# A minibinder against a Pseudomonas ATPase

The surface this binder covers is a patch of helices and loops where leucine, methionine and aromatic side chains lie among charged and polar ones. It belongs to a T2SS/T4P/T4SS family ATPase from an unclassified Pseudomonas.

Target sequence, possibly a single domain: METSKMTSEALKVRAKNLRNAVESMFRVSVTHSQALELVAREENYPTWDAACASFKPSSTQDVTQIGAHEESNLSVHQVLAPSSSLGVLIVVWGVTGQGKTSTARAIVEDLIAQQDGDKPTDILHVGLKKFSYPERVSARYIPGAESILRSGQITETLVVVDELRDPYAAFEVVAMVLDGAKVIVTLHAKSPVDRLRALLKAQGMGELLLERLLENGQVMAITARR

Starting binder: MKVIEEARELAKKLDVLPETNMFIFIRALGNNIRRNIKRYAEKGEEEKAEELLELLRRLVELADKGKEENKEQYEKLAEIFEKAMKII

This is the structural model for those sequences.
Amino acid sequence: METSKMTSEALKVRAKNLRNAVESMFRVSVTHSQALELVAREENYPTWDAACASFKPSSTQDVTQIGAHEESNLSVHQVLAPSSSLGVLIVVWGVTGQGKTSTARAIVEDLIAQQDGDKPTDILHVGLKKFSYPERVSARYIPGAESILRSGQITETLVVVDELRDPYAAFEVVAMVLDGAKVIVTLHAKSPVDRLRALLKAQGMGELLLERLLENGQVMAITARR
Amino acid sequence: MKVIEEARELAKKLDVLPETNMFIFIRALGNNIRRNIKRYAEKGEEEKAEELLELLRRLVELADKGKEENKEQYEKLAEIFEKAMKII
């Protein structure tokens, strides 16, 4: 029993063994997918996809919660869940060529995979359309990040800004997070917090708002990796 | 509840504000306060809900006064923000 650390491989082996046992003992047919769902439930995950979201590769998606909270090990999927009323800013940061866009895409695709499928994910995508979202997503696209809120009321459950460059847009992002939005941004930076502070320096109360979000643990940084 | 209904009506007044930094902040803060008024009222924490409702009223008054964005208005907004965050 591997109680200290769980991997998808370990759970897959358990599912195979469970399948074999159930089929032998009760003489019924069990699919591999059904066995995976049962093992996930055993580990207190609602679905196999949710369990998979909890396993994950440290070398390509390092998640750091910025701020002074002990909840730094929350998964991206938990903080992005529509059921959470708390706004959150996920910053996918790096320099040119480090895979900021592909990392942000992977985060969104993983989030979509974890959903039960009862409701489509509504996404507001700000910036150039560099990829298409899966068919389960209702996506609205707007160009340029000079003013996000000028496009009208934000009704989407997730906002993706690729790439955050403009100080005014940075202010809008932190204001949206205060408003309760889930926002993912890509950010060209060697230090994500320092870059955000620099963007907000000339934006009135932007720094005050950012510092409060940091104190609340509402900002998470993910290092872009290819 | 009456406090939740009043908060919703107050927050609606913030929906049509100009898209300047100050008014964007005011609207975002107002929506945040409204949600937390509902949260605390539903938990039975009526004192916190009423304190937040008073801050929301002050926030709407600030928005109603002001097409001008000046230092005094920013200082009042920061005060409301900090007081609200201490409750929330």
């Amino acid at each position: 029993m591997e109680t200290s650390k769980m991997t998808s491989e370990a759970l897959k082996v358990r599912a195979k063994n469970l399948r074999n046992a159930v089929e032998s003992m009760f003489r019924v047919s069990v699919t591999h997918s059904q066995a995976l769902e049962l093992v996930a439930r055993e580990e207190n995950y609602p679905t196999w996809d949710a369990a998979c979201a909890s396993f994950k590769p440290s070398s390509t998606q390092d998640v750091t919660q910025i701020g002074a909270h002990e909840e730094s090990n929350l998964s991206v999927h938990q903080v992005l869940a529509p059921s959470s009323s708390l706004g959150v800013l996920i910053v996918v940061w790096g320099v040119t060529g480090q895979g900021k866009t592909s990392t942000a895409r992977a985060i969104v695709e993983d989030l979509i995979a974890q959903q039960d499928g009862d409701k489509p994910t509504d996404i507001l995508h700000v910036g150039l359309k560099k990829f298409s979202y899966p068919e389960r997503v209702s996506a609205r696209y707007i160009p340029g990040a000079e003013s996000i809120l000028r496009s009208g009321q934000i009704t989407e459950t997730l906002v993706v800004v690729d790439e955050l460059r403009d100080p005014y847009a940075a202010f809008e992002v932190v204001a949206m997070v205060l408003d309760g939005a889930k926002v993912i941004v890509t950010l060209h930076a060697k230090s994500p917090v320092d870059r955000l502070r620099a963007l907000l320096k000339a934006q009135g109360m932007g720094e005050l708002l950012l510092e409060r979000l940091l104190e609340n643990g509402q900002v998470m940084a993910i290092t872009a990796r290819r | 509840m009456k406090v939740i209904e009043e908060a919703r009506e107050l927050a609606k007044k913030l929906d049509v504000l100009p898209e300047t930094n100050m008014f964007i902040f005011i609207r975002a803060l107002g929506n945040n306060i409204r949600r937390n008024i509902k949260r605390y009222a539903e938990k039975g924490e009526e004192e916190k809900a009423e304190e937040l409702l008073e801050l929301l009223r002050r926030l709407v008054e600030l928005a109603d006064k002001g097409k001008e964005e000046n230092k005094e208005q920013y200082e009042k907004l920061a005060e409301i923000f900090e007081k609200a965050m201490k409750i929330i």

All structures and outcomes here come from computer prediction, with nothing measured in an assay. The binder has 88 residues, and numbers up to 88 refer to it unless marked otherwise. Higher numbers belong to the target.

## Helix 4 beside L208 and R212

Problem 1. Binder E82, in helix 4, only grazes target L208. How does E82→N fare?

Solution. It scores far below the starting design and is dropped. N82 still grazes L208, while binder F81 loses contact with L178. That loss may contribute, but the contacts hardly explain so large a fall.

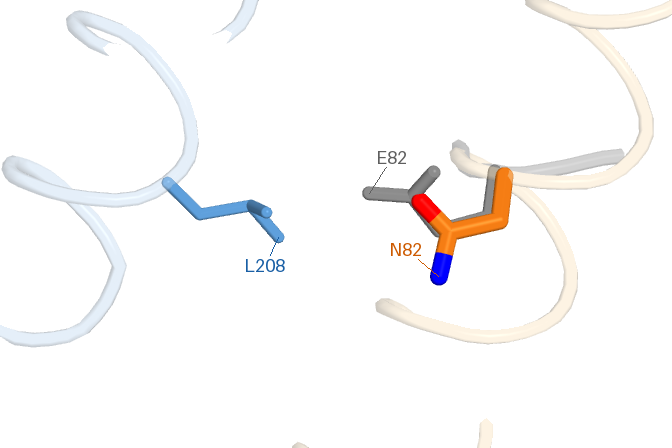
E82→N near target L208, with the old side chain gray, the new one orange and target residues blue. Throughout, dashed lines are the polar contacts of just the one model drawn; the text counts only contacts that most of the models share.

Problem 2. K86, also in helix 4, has no lasting contact with the target. What does K86→D do?

Solution. It scores above the start and becomes the best design so far. D86 forms a salt bridge with R212, and binder M85 gains contact with L178. The charge reversal probably helps by giving the arginine an acidic partner.

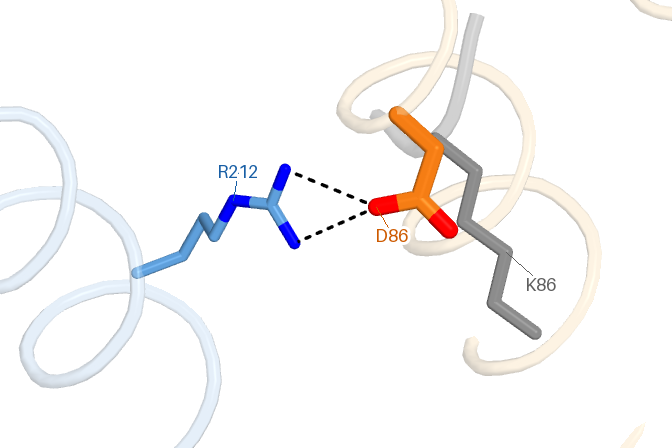
K86→D beside target R212.

## Helix 2 and the hydrophobic patch

Problem 3. A28, in helix 2, rests against A175 and L178. What follows from A28→Y?

Solution. The variant scores far below the best design so far. It cannot be placed reliably on the target, which suggests there is too little room for a tyrosine ring.

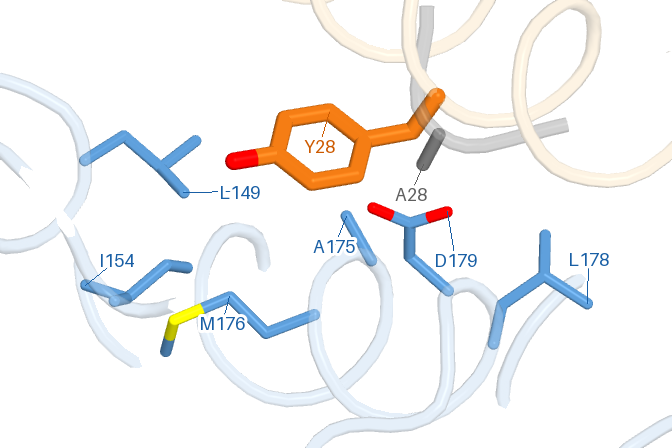
A28→Y with target A175, L178, D179 and their neighbours.

Problem 4. A28→F puts a ring without the hydroxyl where alanine meets A175 and L178. How does it compare?

Solution. It too scores far below the best design so far. F28 reaches A175, L178, D179 and L209, but packing is lost between E19 and R150, N21 and F171, and I24 and L149. Despite some gains elsewhere, the ring seems to lever that end of the interface out of place.

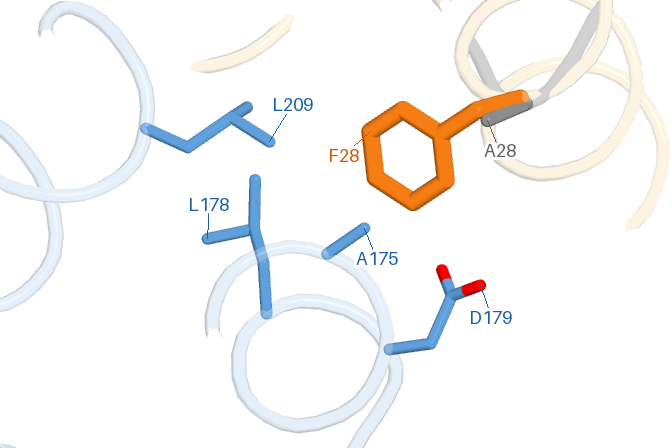
A28→F with target A175, L178, D179 and L209, the old binder laid onto the new pose.

Problem 5. F25, in helix 2, lies against L178, M205 and L209. What is the effect of F25→M?

Solution. The two designs score about level, and F25 stays. M25 keeps L178 and M205 but not L209, while F81 picks up M205. A flexible hydrophobic chain can apparently stand in for this ring.

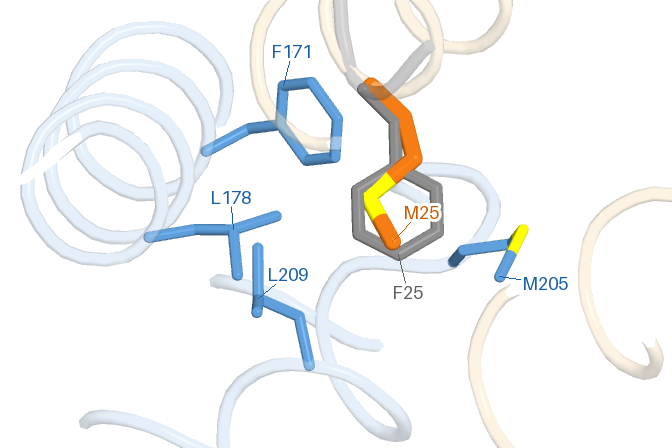
F25→M among target F171, L178, M205 and L209.

## Around R212 and L178

Problem 6. D86 pairs with R212. What happens with the neutral amide of D86→Q?

Solution. This substitution scores below the best design so far. Q86 finds no stable partner and M85 leaves L178, undoing both gains of round 2. The negative charge thus appears to matter.

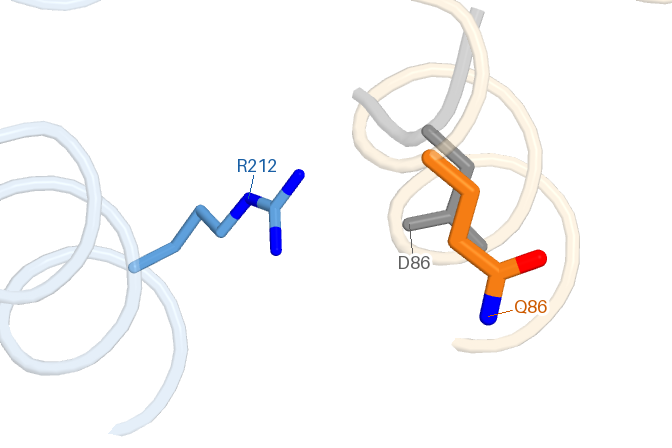
D86→Q beside target R212.

Problem 7. L29, in helix 2, leans on L178. How does its isomer do in L29→I?

Solution. Isoleucine scores far below leucine. I29 merely brushes L178 and M205. Although new contacts appear elsewhere, F25 loses L178, I24 loses Y168 and N21 loses a hydrogen bond to Q203. Branching nearer the backbone may change how the helix sits.

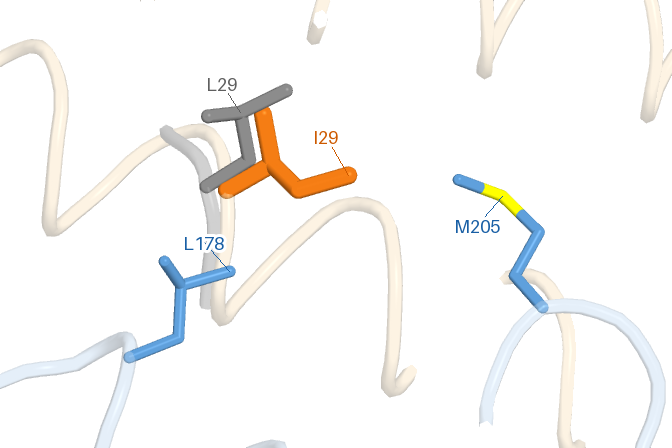
L29→I near target L178 and M205.

## The start of helix 2 and the adjoining loop

Problem 8. N21 touches F171 and hydrogen bonds to both the backbone and side chain of Q203. Where does N21→T land?

Solution. It scores far below the best design so far. T21 contacts Y168 and F171 without bonding to Q203, the binder shifts, and a backbone hydrogen bond from M85 to R212 disappears. Threonine is probably too short to reach Q203.

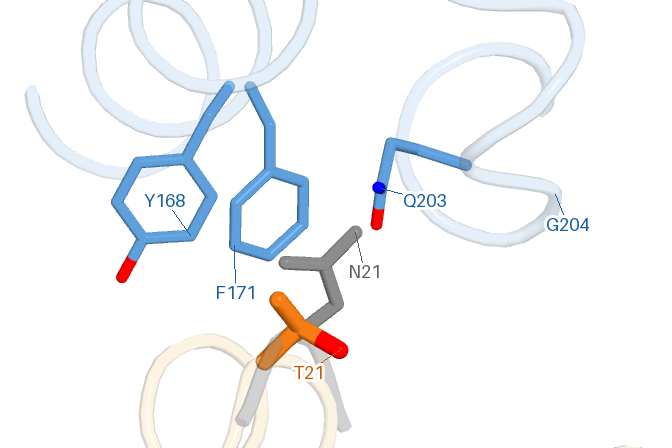
N21→T with target Y168, F171, Q203 and G204.

Problem 9. Loop residue E19 lies against R150 in a salt bridge, and its backbone hydrogen bonds to Y168. What does E19→D change?

Solution. The score is about the same, so E19 remains. D19 lacks the bond to Y168 but keeps both interactions with R150, suggesting that either acid can serve.

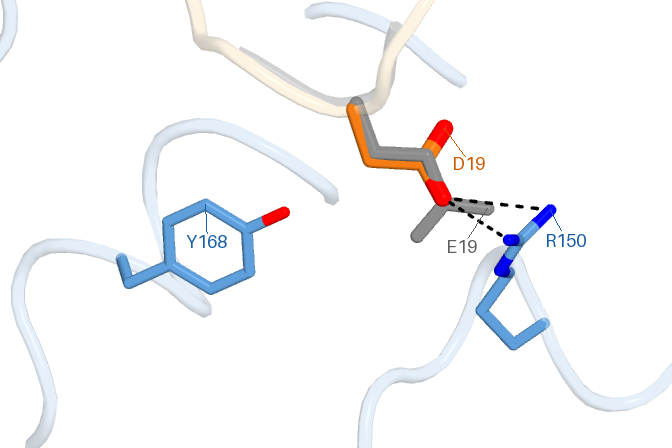
E19→D beside target R150 and Y168.

## L178, D179 and R212 across both helices

Problem 10. F81, in helix 4, nestles among L178, L208, L209 and R212. What comes of F81→A?

Solution. Alanine scores far below phenylalanine, and the prediction yields no dependable arrangement of the complex. A methyl group presumably cannot fill the space between the target's leucines.

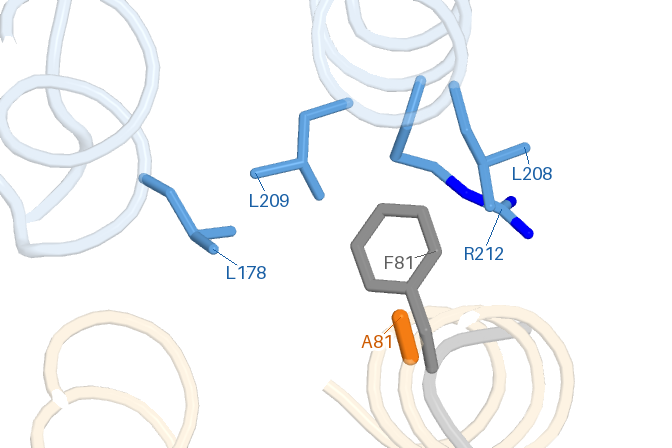
F81→A among target L178, L208, L209 and R212.

Problem 11. N32, in helix 2, touches L178 and hydrogen bonds to its backbone. How does the longer amide of N32→Q perform?

Solution. It scores below the best design so far. Q32 keeps the hydrogen bond and adds one to the backbone of target S85, but now rests on that serine instead of L178. The extra length seems to carry it away from useful packing.

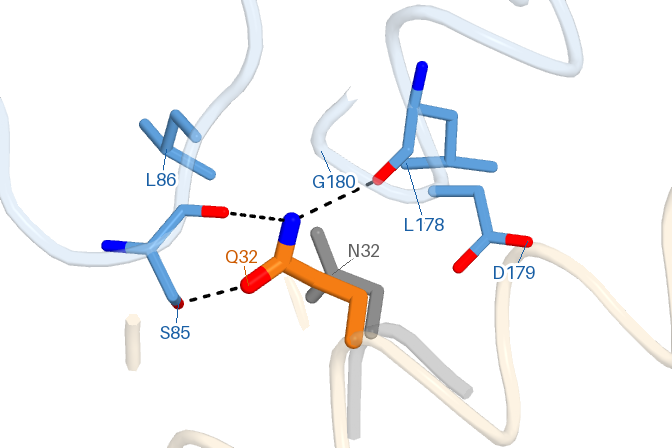
N32→Q with target S85, L86, L178, D179 and G180.

Problem 12. Neighbouring N31 sits against D179 and hydrogen bonds to it. What is the result of N31→M?

Solution. Methionine scores far below asparagine. M31 still touches D179 but offers no hydrogen bond, probably a poor trade beside a carboxylate. A new salt bridge from binder R27 to D179 does not make up for it.

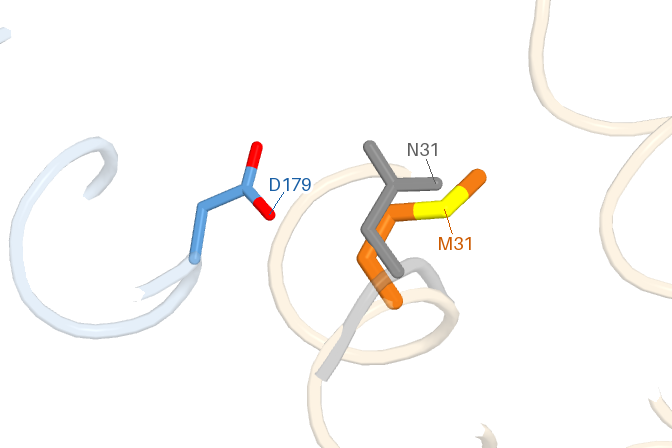
N31→M beside target D179.

Problem 13. D86→Y replaces the salt bridge partner of R212 with an aromatic ring. How does it score?

Solution. It comes in below the best design so far. Y86 makes only glancing contact with R212. As with glutamine, the missing charge pair is the likely cause.

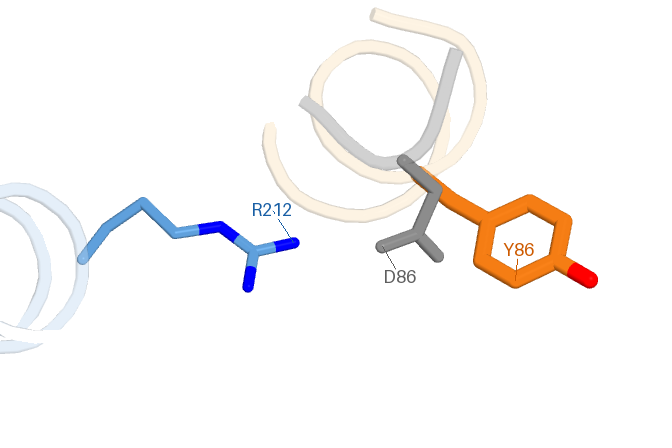
D86→Y beside target R212.

Problem 14. A28 faces A175 and L178. What happens with an aliphatic replacement, A28→L?

Solution. Leucine scores far below alanine, and the binder's placement becomes uncertain. All three larger residues fare badly here, which points to size as the obstacle.

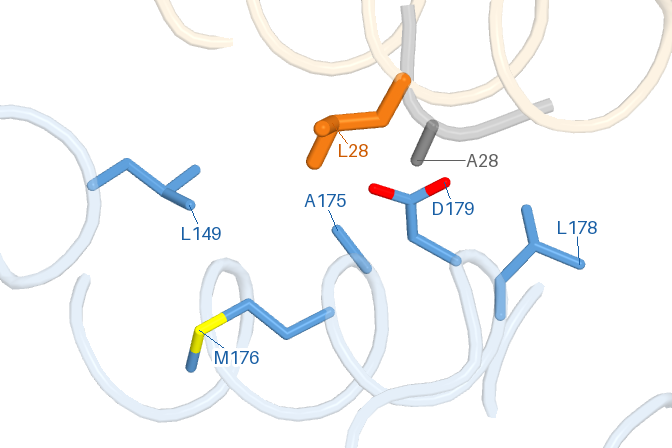
A28→L with target L149, A175, M176, L178 and D179.

Problem 15. N31 hydrogen bonds to D179. What does the similarly shaped acid of N31→D do?

Solution. The design scores far below the best so far. D31 stays against D179, putting two negative charges together, and they likely repel. Like methionine, it also lacks the amide that donates the hydrogen bond.

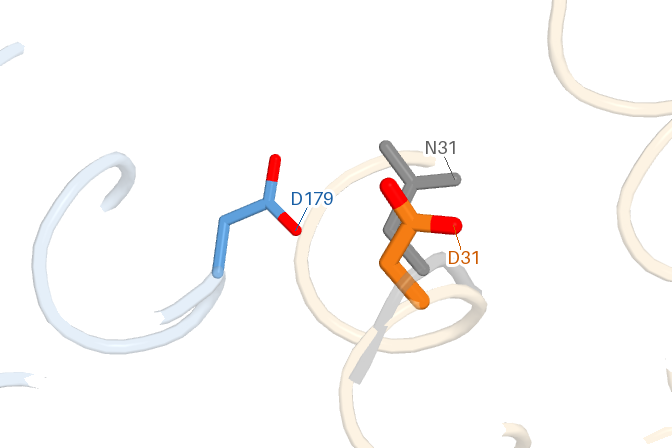
N31→D beside target D179.

## The flanks at Q203 and R212

Problem 16. N21 contacts F171 and bonds to the backbone and side chain of Q203. How does N21→Q fare?

Solution. Glutamine scores above asparagine and is carried forward with D86. Q21 keeps the bond to the Q203 side chain, though not to its backbone, and lies against Y168, F171 and Q203, while I24 loses Y168. The longer chain plausibly adds packing while keeping an amide within reach of Q203.

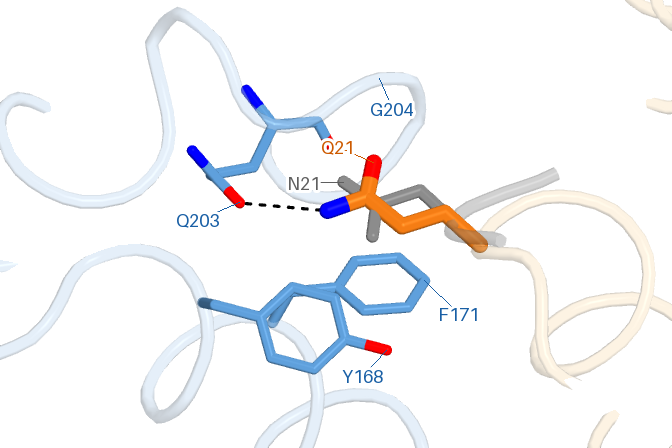
N21→Q with target Y168, F171, Q203 and G204.

Problem 17. In the best design so far, E82 forms a salt bridge with R212. What does E82→N do in this setting?

Solution. It scores about level, and E82 is retained. N82 hydrogen bonds to R212. The same substitution costs far more in round 1, so its effect depends on context. D86 may cushion the change by also engaging R212, though position 21 differs as well.

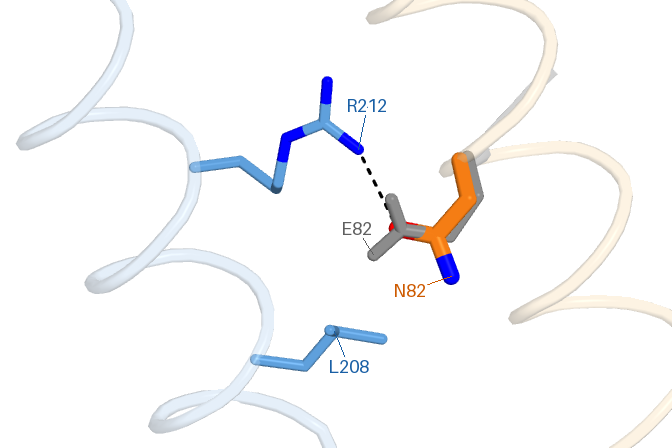
E82→N near target L208 and R212.

## The whole interface

The best design overall carries K86→D and N21→Q. It scores far above the start, and its interface is predicted with confidence.

Final binder: MKVIEEARELAKKLDVLPETQMFIFIRALGNNIRRNIKRYAEKGEEEKAEELLELLRRLVELADKGKEENKEQYEKLAEIFEKAMDII

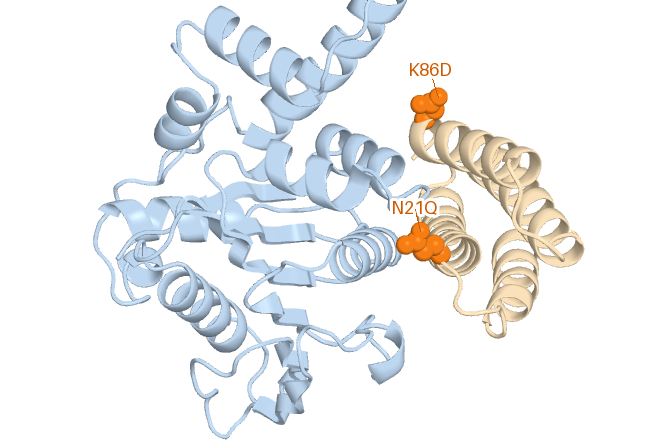
The final complex, with the target pale blue, the binder pale orange and the substituted side chains Q21 and D86 as orange spheres.

The predictions favor a closely fitted hydrophobic centre around target L178, with a large side chain like phenylalanine at binder position 81, a small alanine at 28 and leucine at 29. Position 25 accepts phenylalanine or methionine.

Around that centre, they favor polar groups of matching reach and charge: glutamine at 21 for Q203, asparagine at 31 for D179, asparagine at 32 for the L178 backbone, and aspartate at 86 for R212. Either acid at 19 suits R150.

For predicted binding, the changes to avoid are added bulk at 28, alanine at 81, isoleucine at 29, threonine at 21, a longer amide at 32, an acid or methionine at 31, and loss of the negative charge at 86. Glutamate is the safer choice at 82, where tolerance of asparagine depends on the rest of the design.